Biochemist: The target is a CYTH domain-containing protein from Cyanobacteriota, and the binder is a nanobody, numbered sequentially along its chain.

Target: MGLEIERRFLVRGDAWRSLAGPPQRLRQGYLASSAKGITVRLRLQSDGQAWLTLKAAADSSGIARHEFEYSIPASDAEALWALAPHRLEKTRYALELEGGDWVVDCFSDRNAPLVLAEVELDRADQTLTLPDWCVAELTGESRWANAVLASQPVSSWPEQERRRLGLL

Starting nanobody: QVQLQESGGGLVQAGGSLRLSCAASGYTYRINYMGWYRQAPGKEREFVAAISYDGSTNYADSVKGRFTISRDNAKNTVYLQMNSLKPEDTAVYYCAASRSPSLIARYWGQGTQVTVSS

Folding the sequences together gives this model.
């Protein structure tokens, strides 16, 4: 059984780029999602790999989730993408940074110019030193979950709020 | 943290075979997914093949049936057996690894050159 332990942060500025590896463009389609149910996501990667992922919360904190991932043919993933009611696109960078498996996601289109960081950890109680460019922890906040951003993108948020968050 | 060292590259005639190896060292408990990417001059790095800790494999269409990926978990080593090589397979081959099979490769080797002459 796969257990994903992850913390998420709002990113400001470009300082993280000096730590970044090659970009990977990601298309994500959400076939099913609910607050208490299983999220079913397909992901198409620019390197040609495609994945079907099932996720469910493992606890109430939002830091840990059950995760099941399956490689699927790219042609099936393209068909599922076309059928997905909610979609998002982002560019992911893996970072050379201590403390866990760090990535930075730069969202495009309806979620531009959002930039989020995620770090996968070995344990939920693991101590983590945050870089200065991590300006707010978003772990467990549902509006910032990718599935919710796919259906309620930042472009749909009130302009006053987008301005306050630096998302214009 | 995790270091990846490739070996086994070289020059080979079309139709020939070559076997690449990649040994992982350091915090190897953080890697589950190991594999190979390649980059030809003037082109973007592309996926070739990957294998998870449990032995599940994935191949790019361009190499299916010709390349076989395998791993020795006791040695933290992954192998790429390349048969029926074509000039189009000429590239620098990079070993790659990550914790999750759906993540972009988190760790990269320095690359090994494979040249296939006609």
């Amino acid at each position: 059984m796969g257990l994903e332990i992850e913390r998420r942060f709002l990113v400001r500025g470009d300082a993280w780029r000096s730590l970044a590896g090659p970009p990977q463009r990601l298309r994500q389609g959400y076939l099913a999602s609910s607050a208490k149910g299983i999220t079913v996501r397909l992901r198409l990667q620019s390197d040609g790999q495609a994945w079907l992922t099932l996720k469910a919360a493992a606890d109430s904190s939002g830091i840990a989730r059950h995760e099941f991932e399956y490689s699927i043919p790219a042609s099936d993933a393209e068909a599922l993408w076309a059928l997905a009611p909610h979609r998002l696109e982002k560019t992911r960078y893996a970072l050379e940074l201590e403390g866990g498996d760090w990535v930075v996601d730069c969202f495009s289109d309806r979620n531009a110019p959002l930039v989020l960081a995620e770090v996968e950890l070995d344990r939920a109680d693991q101590t983590l030193t945050l870089p200065d460019w991590c300006v707010a922890e978003l772990t467990g906040e549902s509006r910032w979950a990718n599935a919710v951003l796919a259906s309620q993108p930042v472009s749909s948020w009130p302009e006053q709020e987008r301005r306050r968050l630096g998302l214009l | 943290q995790v270091q990846l060292q490739e070996s086994g590259g070289g020059l080979v005639q079309a139709g020939g075979s070559l076997r690449l190896s990649c040994a992982a060292s350091g915090y190897t408990y953080r890697i589950n997914y190991m594999g190979w990417y390649r980059q030809a001059p003037g082109k973007e790095r592309e996926f070739v093949a990957a294998i998870s800790y449990d032995g599940s494999t994935n191949y790019a269409d361009s190499v299916k049936g010709r390349f076989t990926i395998s791993r020795d978990n006791a040695k933290n080593t992954v192998y790429l057996q390349m048969n029926s090589l074509k000039p189009e397979d000429t590239a620098v081959y990079y070993c790659a690894a990550s914790r999750s099979p759906s993540l972009i490769a988190r760790y990269w080797g320095q690359g090994t050159q494979v040249t296939v002459s006609s």

What is the site like?

Structural biologist: It consists mostly of strands, with adjoining loops, and mixes charged, polar and hydrophobic side chains. All structures and binding changes here are computed predictions, not laboratory measurements.

Biochemist: Starting in the nanobody's CDR3, what happens with S to V at position 102 and I to P at position 104?

Structural biologist: Computed binding goes down sharply. Originally, the S102 backbone hydrogen-bonds to target R43, and I104 rests against target Q24. The variant cannot be placed reliably. Both replacements might restrict the loop's shape, but their effects are inseparable. The starting design remains the current lead.

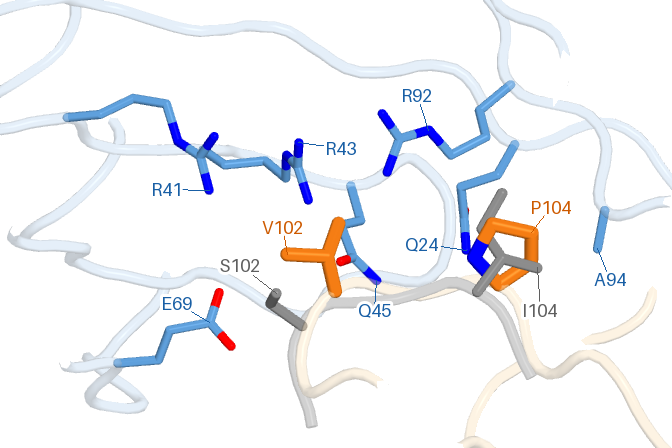
S to V at position 102 and I to P at position 104, overlaid on the earlier pose near target Q24 and R43, with old side chains gray, new ones orange and target residues blue. Dashes in these pictures mark polar contacts in a single prediction; the description keeps to bonds found in a majority of the models.

Biochemist: And S to I at position 100 with R to W at position 106?

Structural biologist: That is a large predicted loss. S100 only grazes the target, whereas R106 hydrogen-bonds to the backbone of target L95 and L97. Tryptophan probably cannot reproduce those bonds, though there is no dependable pose to check.

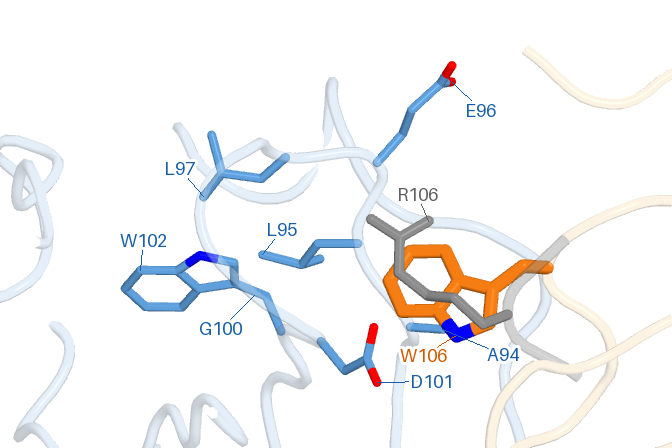
R to W at position 106, beside target L95 and L97.

Biochemist: What about Y to V at position 29, R to I at position 99 and S to R at position 100?

Structural biologist: Predicted binding is weaker. Y29, in CDR1, and S100 make only marginal contact, but R99 forms salt bridges with target D101 and D122. Removing its charge is a plausible cause, although this variant's placement is uncertain.

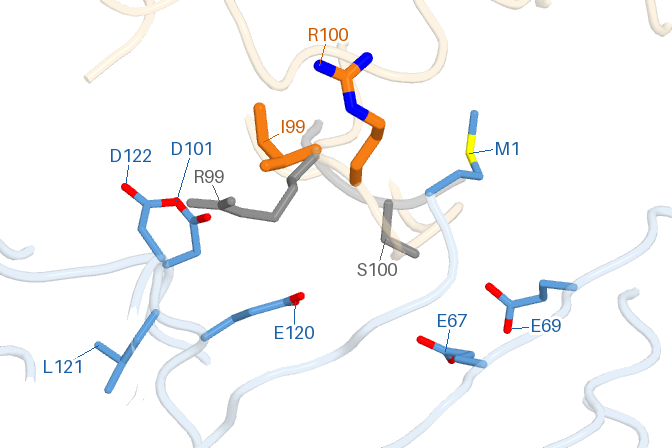
R to I at position 99 and S to R at position 100, near target D101, E120 and D122.

Biochemist: How does S to E at position 102 fare with I to W at position 104?

Structural biologist: The predicted effect is strongly negative, and no trustworthy pose emerges. Glutamate would bring negative charge near target E69, while tryptophan may be too bulky where isoleucine meets target Q24.

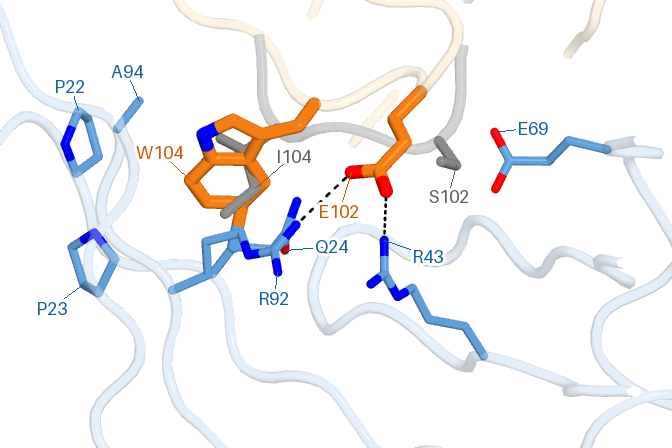
S to E at position 102 and I to W at position 104, with target Q24, R43 and E69.

Biochemist: In CDR2, what does Y to R at position 53 do?

Structural biologist: Computed binding goes up, and this variant becomes the current lead. Neither side chain keeps a steady contact with the target, so the contacts do not explain the gain.

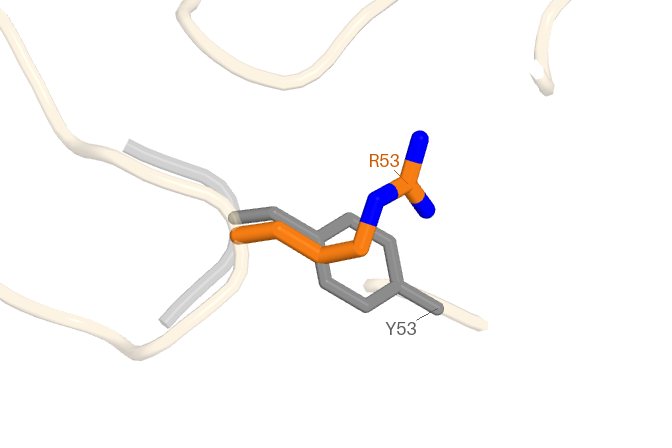
Y to R at position 53, with no target residue close enough to draw.

Biochemist: On that background, what about S to Y at position 102 and Y to D at position 107?

Structural biologist: They give a predicted loss. In the current lead, S102 hydrogen-bonds to target E69, and Y107, also in CDR3, to target D101. Y102 keeps its bond, adds one to target E67 and lies against target W51, while new salt bridges appear elsewhere. However, D107 gives up the tyrosine's bond and sits near target E96, where repulsion may outweigh those additions.

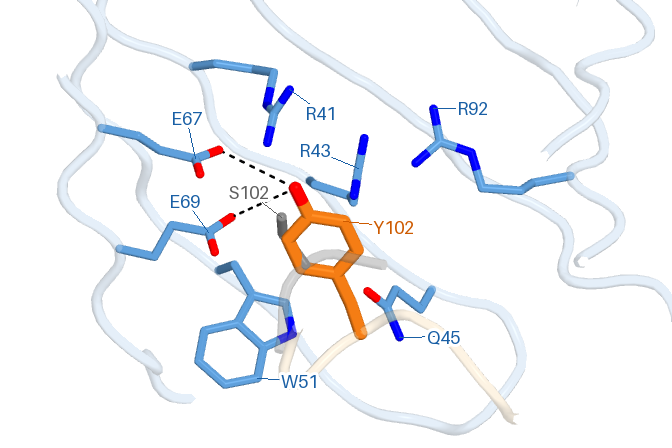
S to Y at position 102, among target W51, E67 and E69.

Biochemist: What follows from S to L at position 52 and I to L at position 104?

Structural biologist: Predicted binding is much stronger, making this the current lead. In CDR2, S52 has no stable contact, whereas L52 packs against target W51. L104 settles against target Q24 and R92, which isoleucine only brushes in the previous lead. Elsewhere, binder Y33 gains a hydrogen bond to target Q49, binder N58 packs against target S71, and binder R99 bonds to the backbone of target L121. Closer packing may seat the whole nanobody better, but neither leucine can be credited alone.

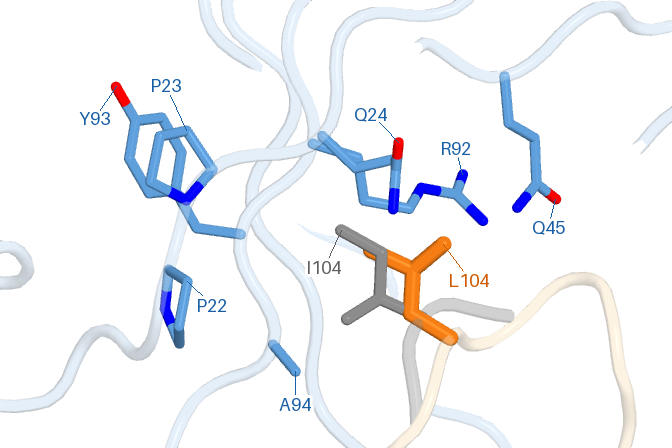
I to L at position 104, beside target Q24, R92 and A94.

Biochemist: How about L to I at position 104, A to F at position 105 and R to Q at position 106?

Structural biologist: Together they bring a predicted gain and pass into the current lead. I104 retains the packing against target Q24 and R92 and adds A94. F105, like the alanine, makes little contact. R106's salt bridge to target D101 and bonds to the L95 and L97 backbone disappear; instead, Q106 lies against target A94 and D101 and hydrogen-bonds to the W102 backbone. The contacts just gained by binder L52, N58 and R99 are lost, so a snugger fit around target A94 may be compensating.

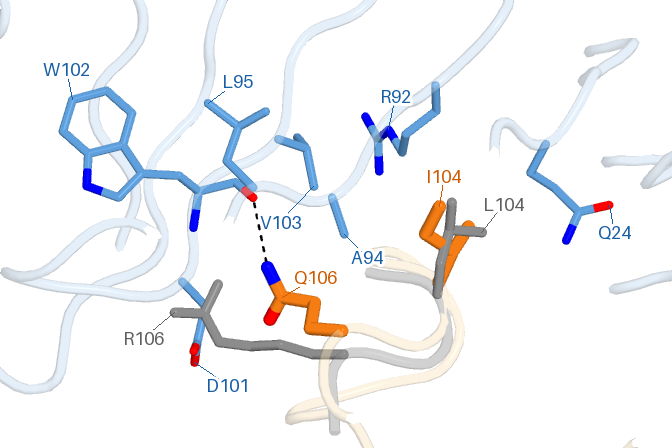
R to Q at position 106 and L to I at position 104, with target Q24, A94, D101 and W102.

Biochemist: What happens with S to E at position 102, I to G at position 104 and Q to R at position 106?

Structural biologist: Computed binding goes down steeply. In the current lead, S102 hydrogen-bonds to target R41, E67 and E69. Glutamate forms salt bridges with target R41, R43 and K55, but also approaches target E4, E67, E69 and E118, so repulsion may cancel the benefit. Glycine loses all of isoleucine's packing and may loosen the loop. R106 regains its salt bridge to target D101, apparently without offsetting this.

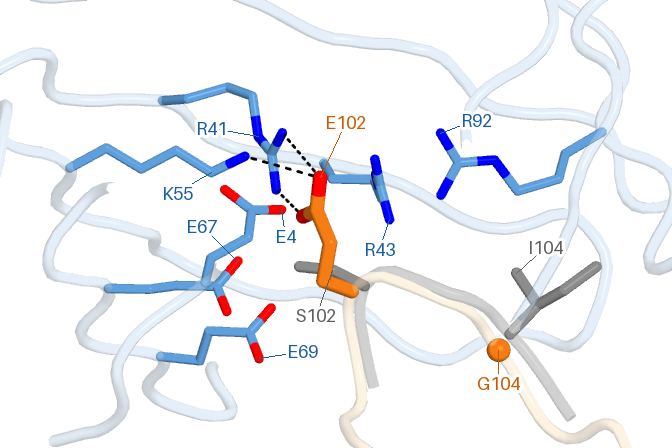
S to E at position 102 and I to G at position 104, near target R41, R43, E67 and E69.

Biochemist: And Y to W at position 29 with L to F at position 103?

Structural biologist: Predicted binding is much weaker. W29 still rests against target D122 but lacks the hydrogen bond that Y29 makes there. In CDR3, L103 contacts target E120, and phenylalanine extends to target D101 and V103. The lost bond could matter, as could pressing a larger nonpolar group against acids that prefer water.

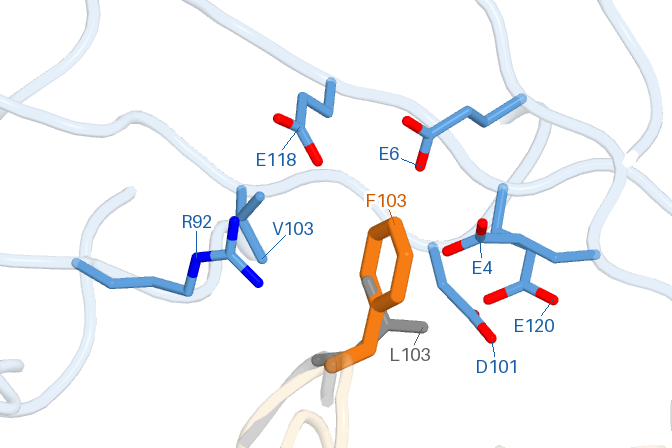
L to F at position 103, beside target D101, V103 and E120.

Biochemist: What about Y to S at position 29, P to R at position 101 and I to Q at position 104?

Structural biologist: The result is a large predicted loss. Serine no longer reaches target D122. Proline, in CDR3, sits against target W51 and E69, whereas arginine merely skims E69. Q104 hydrogen-bonds to target R92 but loses Q24 and A94. Binder S102 also loses backbone bonds to target R43 and E69, suggesting that the loop shifts.

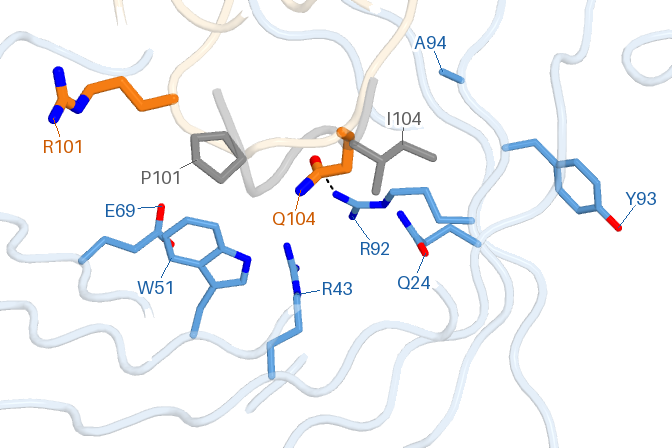
I to Q at position 104 and P to R at position 101, with target Q24, W51, E69 and R92.

Biochemist: What does R to V at position 99 do alone?

Structural biologist: Its predicted effect is strongly negative. Arginine lies against target D101 and E120 and forms salt bridges with D101 and D122. With valine, the complex has no reliable arrangement. This isolates position 99 as important, probably because the acidic patch suits a long, positive side chain.

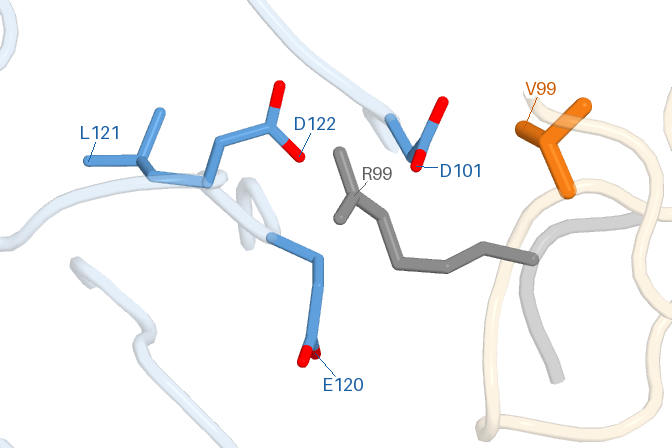
R to V at position 99, near target D101, E120 and D122.

Biochemist: How do P to L at position 101 and F to Y at position 105 fare?

Structural biologist: Computed binding drops a long way, and the pose is uncertain. F105 hardly meets the target, so I suspect the loss of proline, whose ring fits against target W51 and may hold the loop's shape. The tyrosine cannot be ruled out.

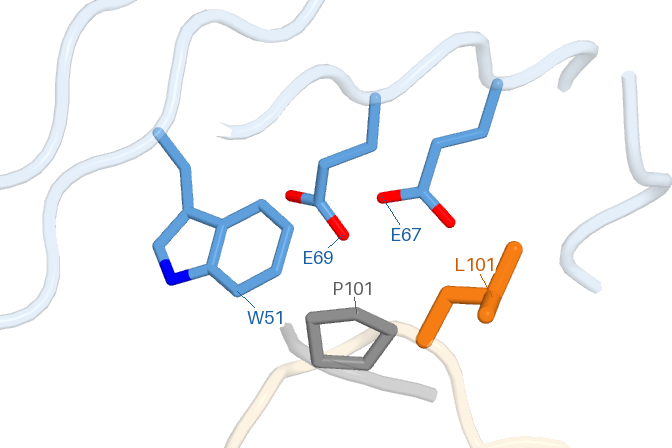
P to L at position 101, beside target W51, E67 and E69.

Biochemist: What about Y to Q at position 33, S to H at position 100 and S to E at position 102?

Structural biologist: Predicted binding is weaker. Y33, in CDR1, hydrogen-bonds to target Q49 and packs against W51, while glutamine scarcely reaches either. H100 adds a hydrogen bond to target E120, but E102 again gains salt bridges at the price of nearby acids. Binder N58 also loses its bond to target S71. Every variant with E102 loses ground, though always alongside other mutations.

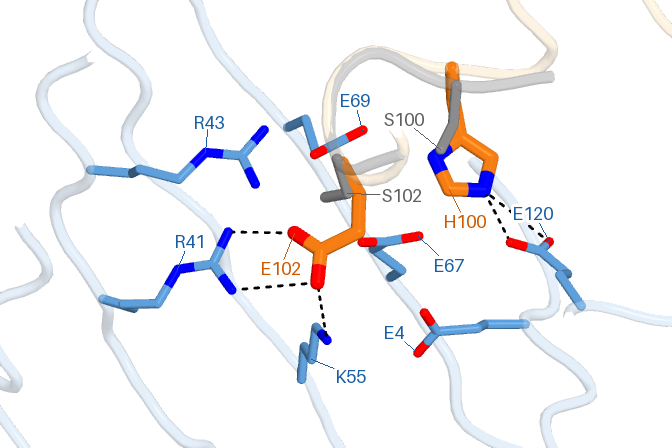
S to E at position 102 and S to H at position 100, among target R41, E67, E69 and E120.

Biochemist: And R to K at position 30, Y to F at position 33 and L to M at position 103?

Structural biologist: They produce a large predicted loss. K30, in CDR1, preserves the salt bridge to target D122, and M103 still meets target E120. F33, however, loses steady contact with target Q49 and W51, suggesting that the tyrosine's hydroxyl helps position its ring. Binder Y29 also loses its hydrogen bond, and R99 and I104 lose some packing.

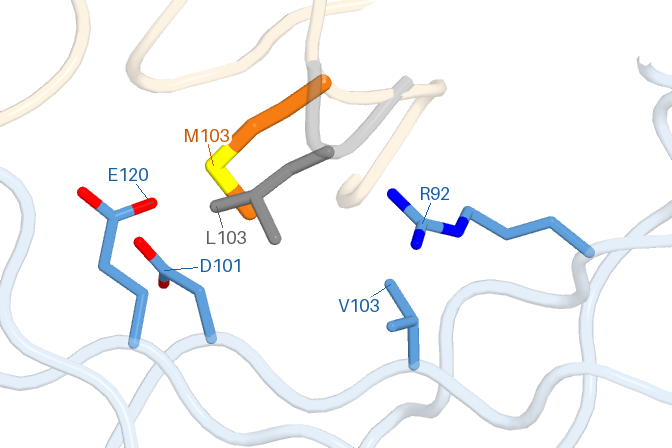
L to M at position 103, near target D101, V103 and E120.

Biochemist: What happens with N to L at position 58 and S to W at position 100?

Structural biologist: Computed binding goes down heavily. N58, in CDR2, hydrogen-bonds to target Q49 and S71; leucine offers only packing, against target W51 and S71. W100 reaches target G2 and bonds to E120, while binder R99 loses its packing there. The missing polar bonds or crowding of R99 could be responsible.

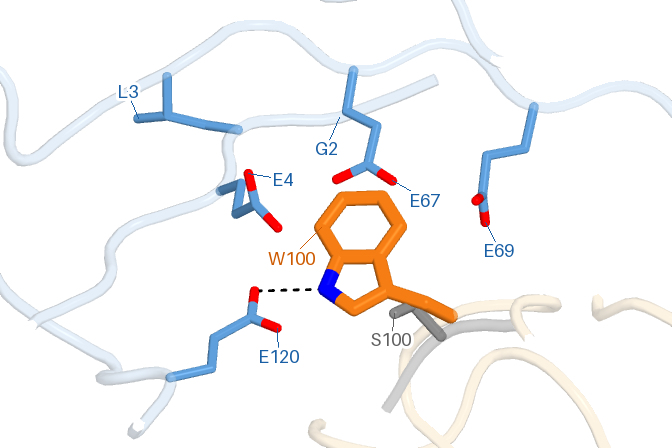
S to W at position 100, beside target G2 and E120.

Biochemist: Which design is best overall?

Structural biologist: The current lead, with a confidently modelled interface and much stronger predicted binding than the start. It carries S to L at position 52, Y to R at position 53, A to F at position 105 and R to Q at position 106. Position 104 is back to isoleucine.

Final nanobody: QVQLQESGGGLVQAGGSLRLSCAASGYTYRINYMGWYRQAPGKEREFVAAILRDGSTNYADSVKGRFTISRDNAKNTVYLQMNSLKPEDTAVYYCAASRSPSLIFQYWGQGTQVTVSS

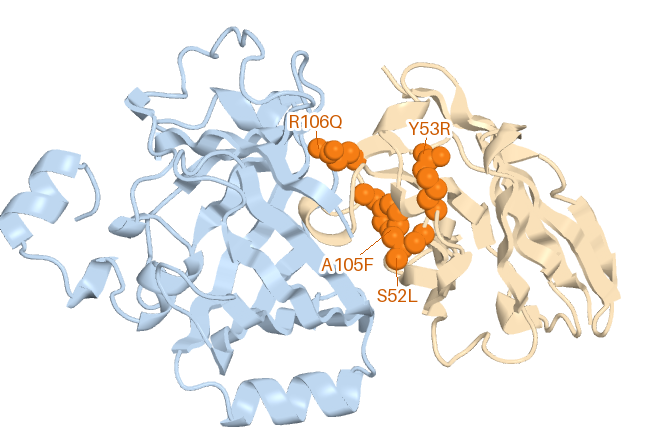
The whole final complex, with the target pale blue, the binder pale orange and side chains that differ from the start as orange spheres.

Biochemist: So what does this target want from a binder?

Structural biologist: The predictions favor an interface centered on CDR3. The clearest case is arginine at 99, facing target D101 and D122. Combined mutations suggest proline at 101 against target W51, a small neutral serine at 102 among mixed charges, leucine at 103, and isoleucine or leucine at 104 against target Q24 and R92. Glutamine at 106 and tyrosine at 107 supply hydrogen bonds.

Around that core, the favored design keeps binder Y29 and R30 on target D122, and binder Y33 and N58 bonded to target Q49. Framework Y37 and F47 meet target D47 and Q49, and binder Q1 bonds to target E98, though no variant tests these. L52, R53 and F105 accompany predicted gains without firm contacts in the final complex.

The predictions argue against removing the charge at 99, placing acids at 102 or 107, replacing the proline, or trading hydrogen-bonding groups for hydrophobic bulk. Larger residues at 100, and proline, glycine, tryptophan or glutamine at 104, appear only in variants with weaker predicted binding.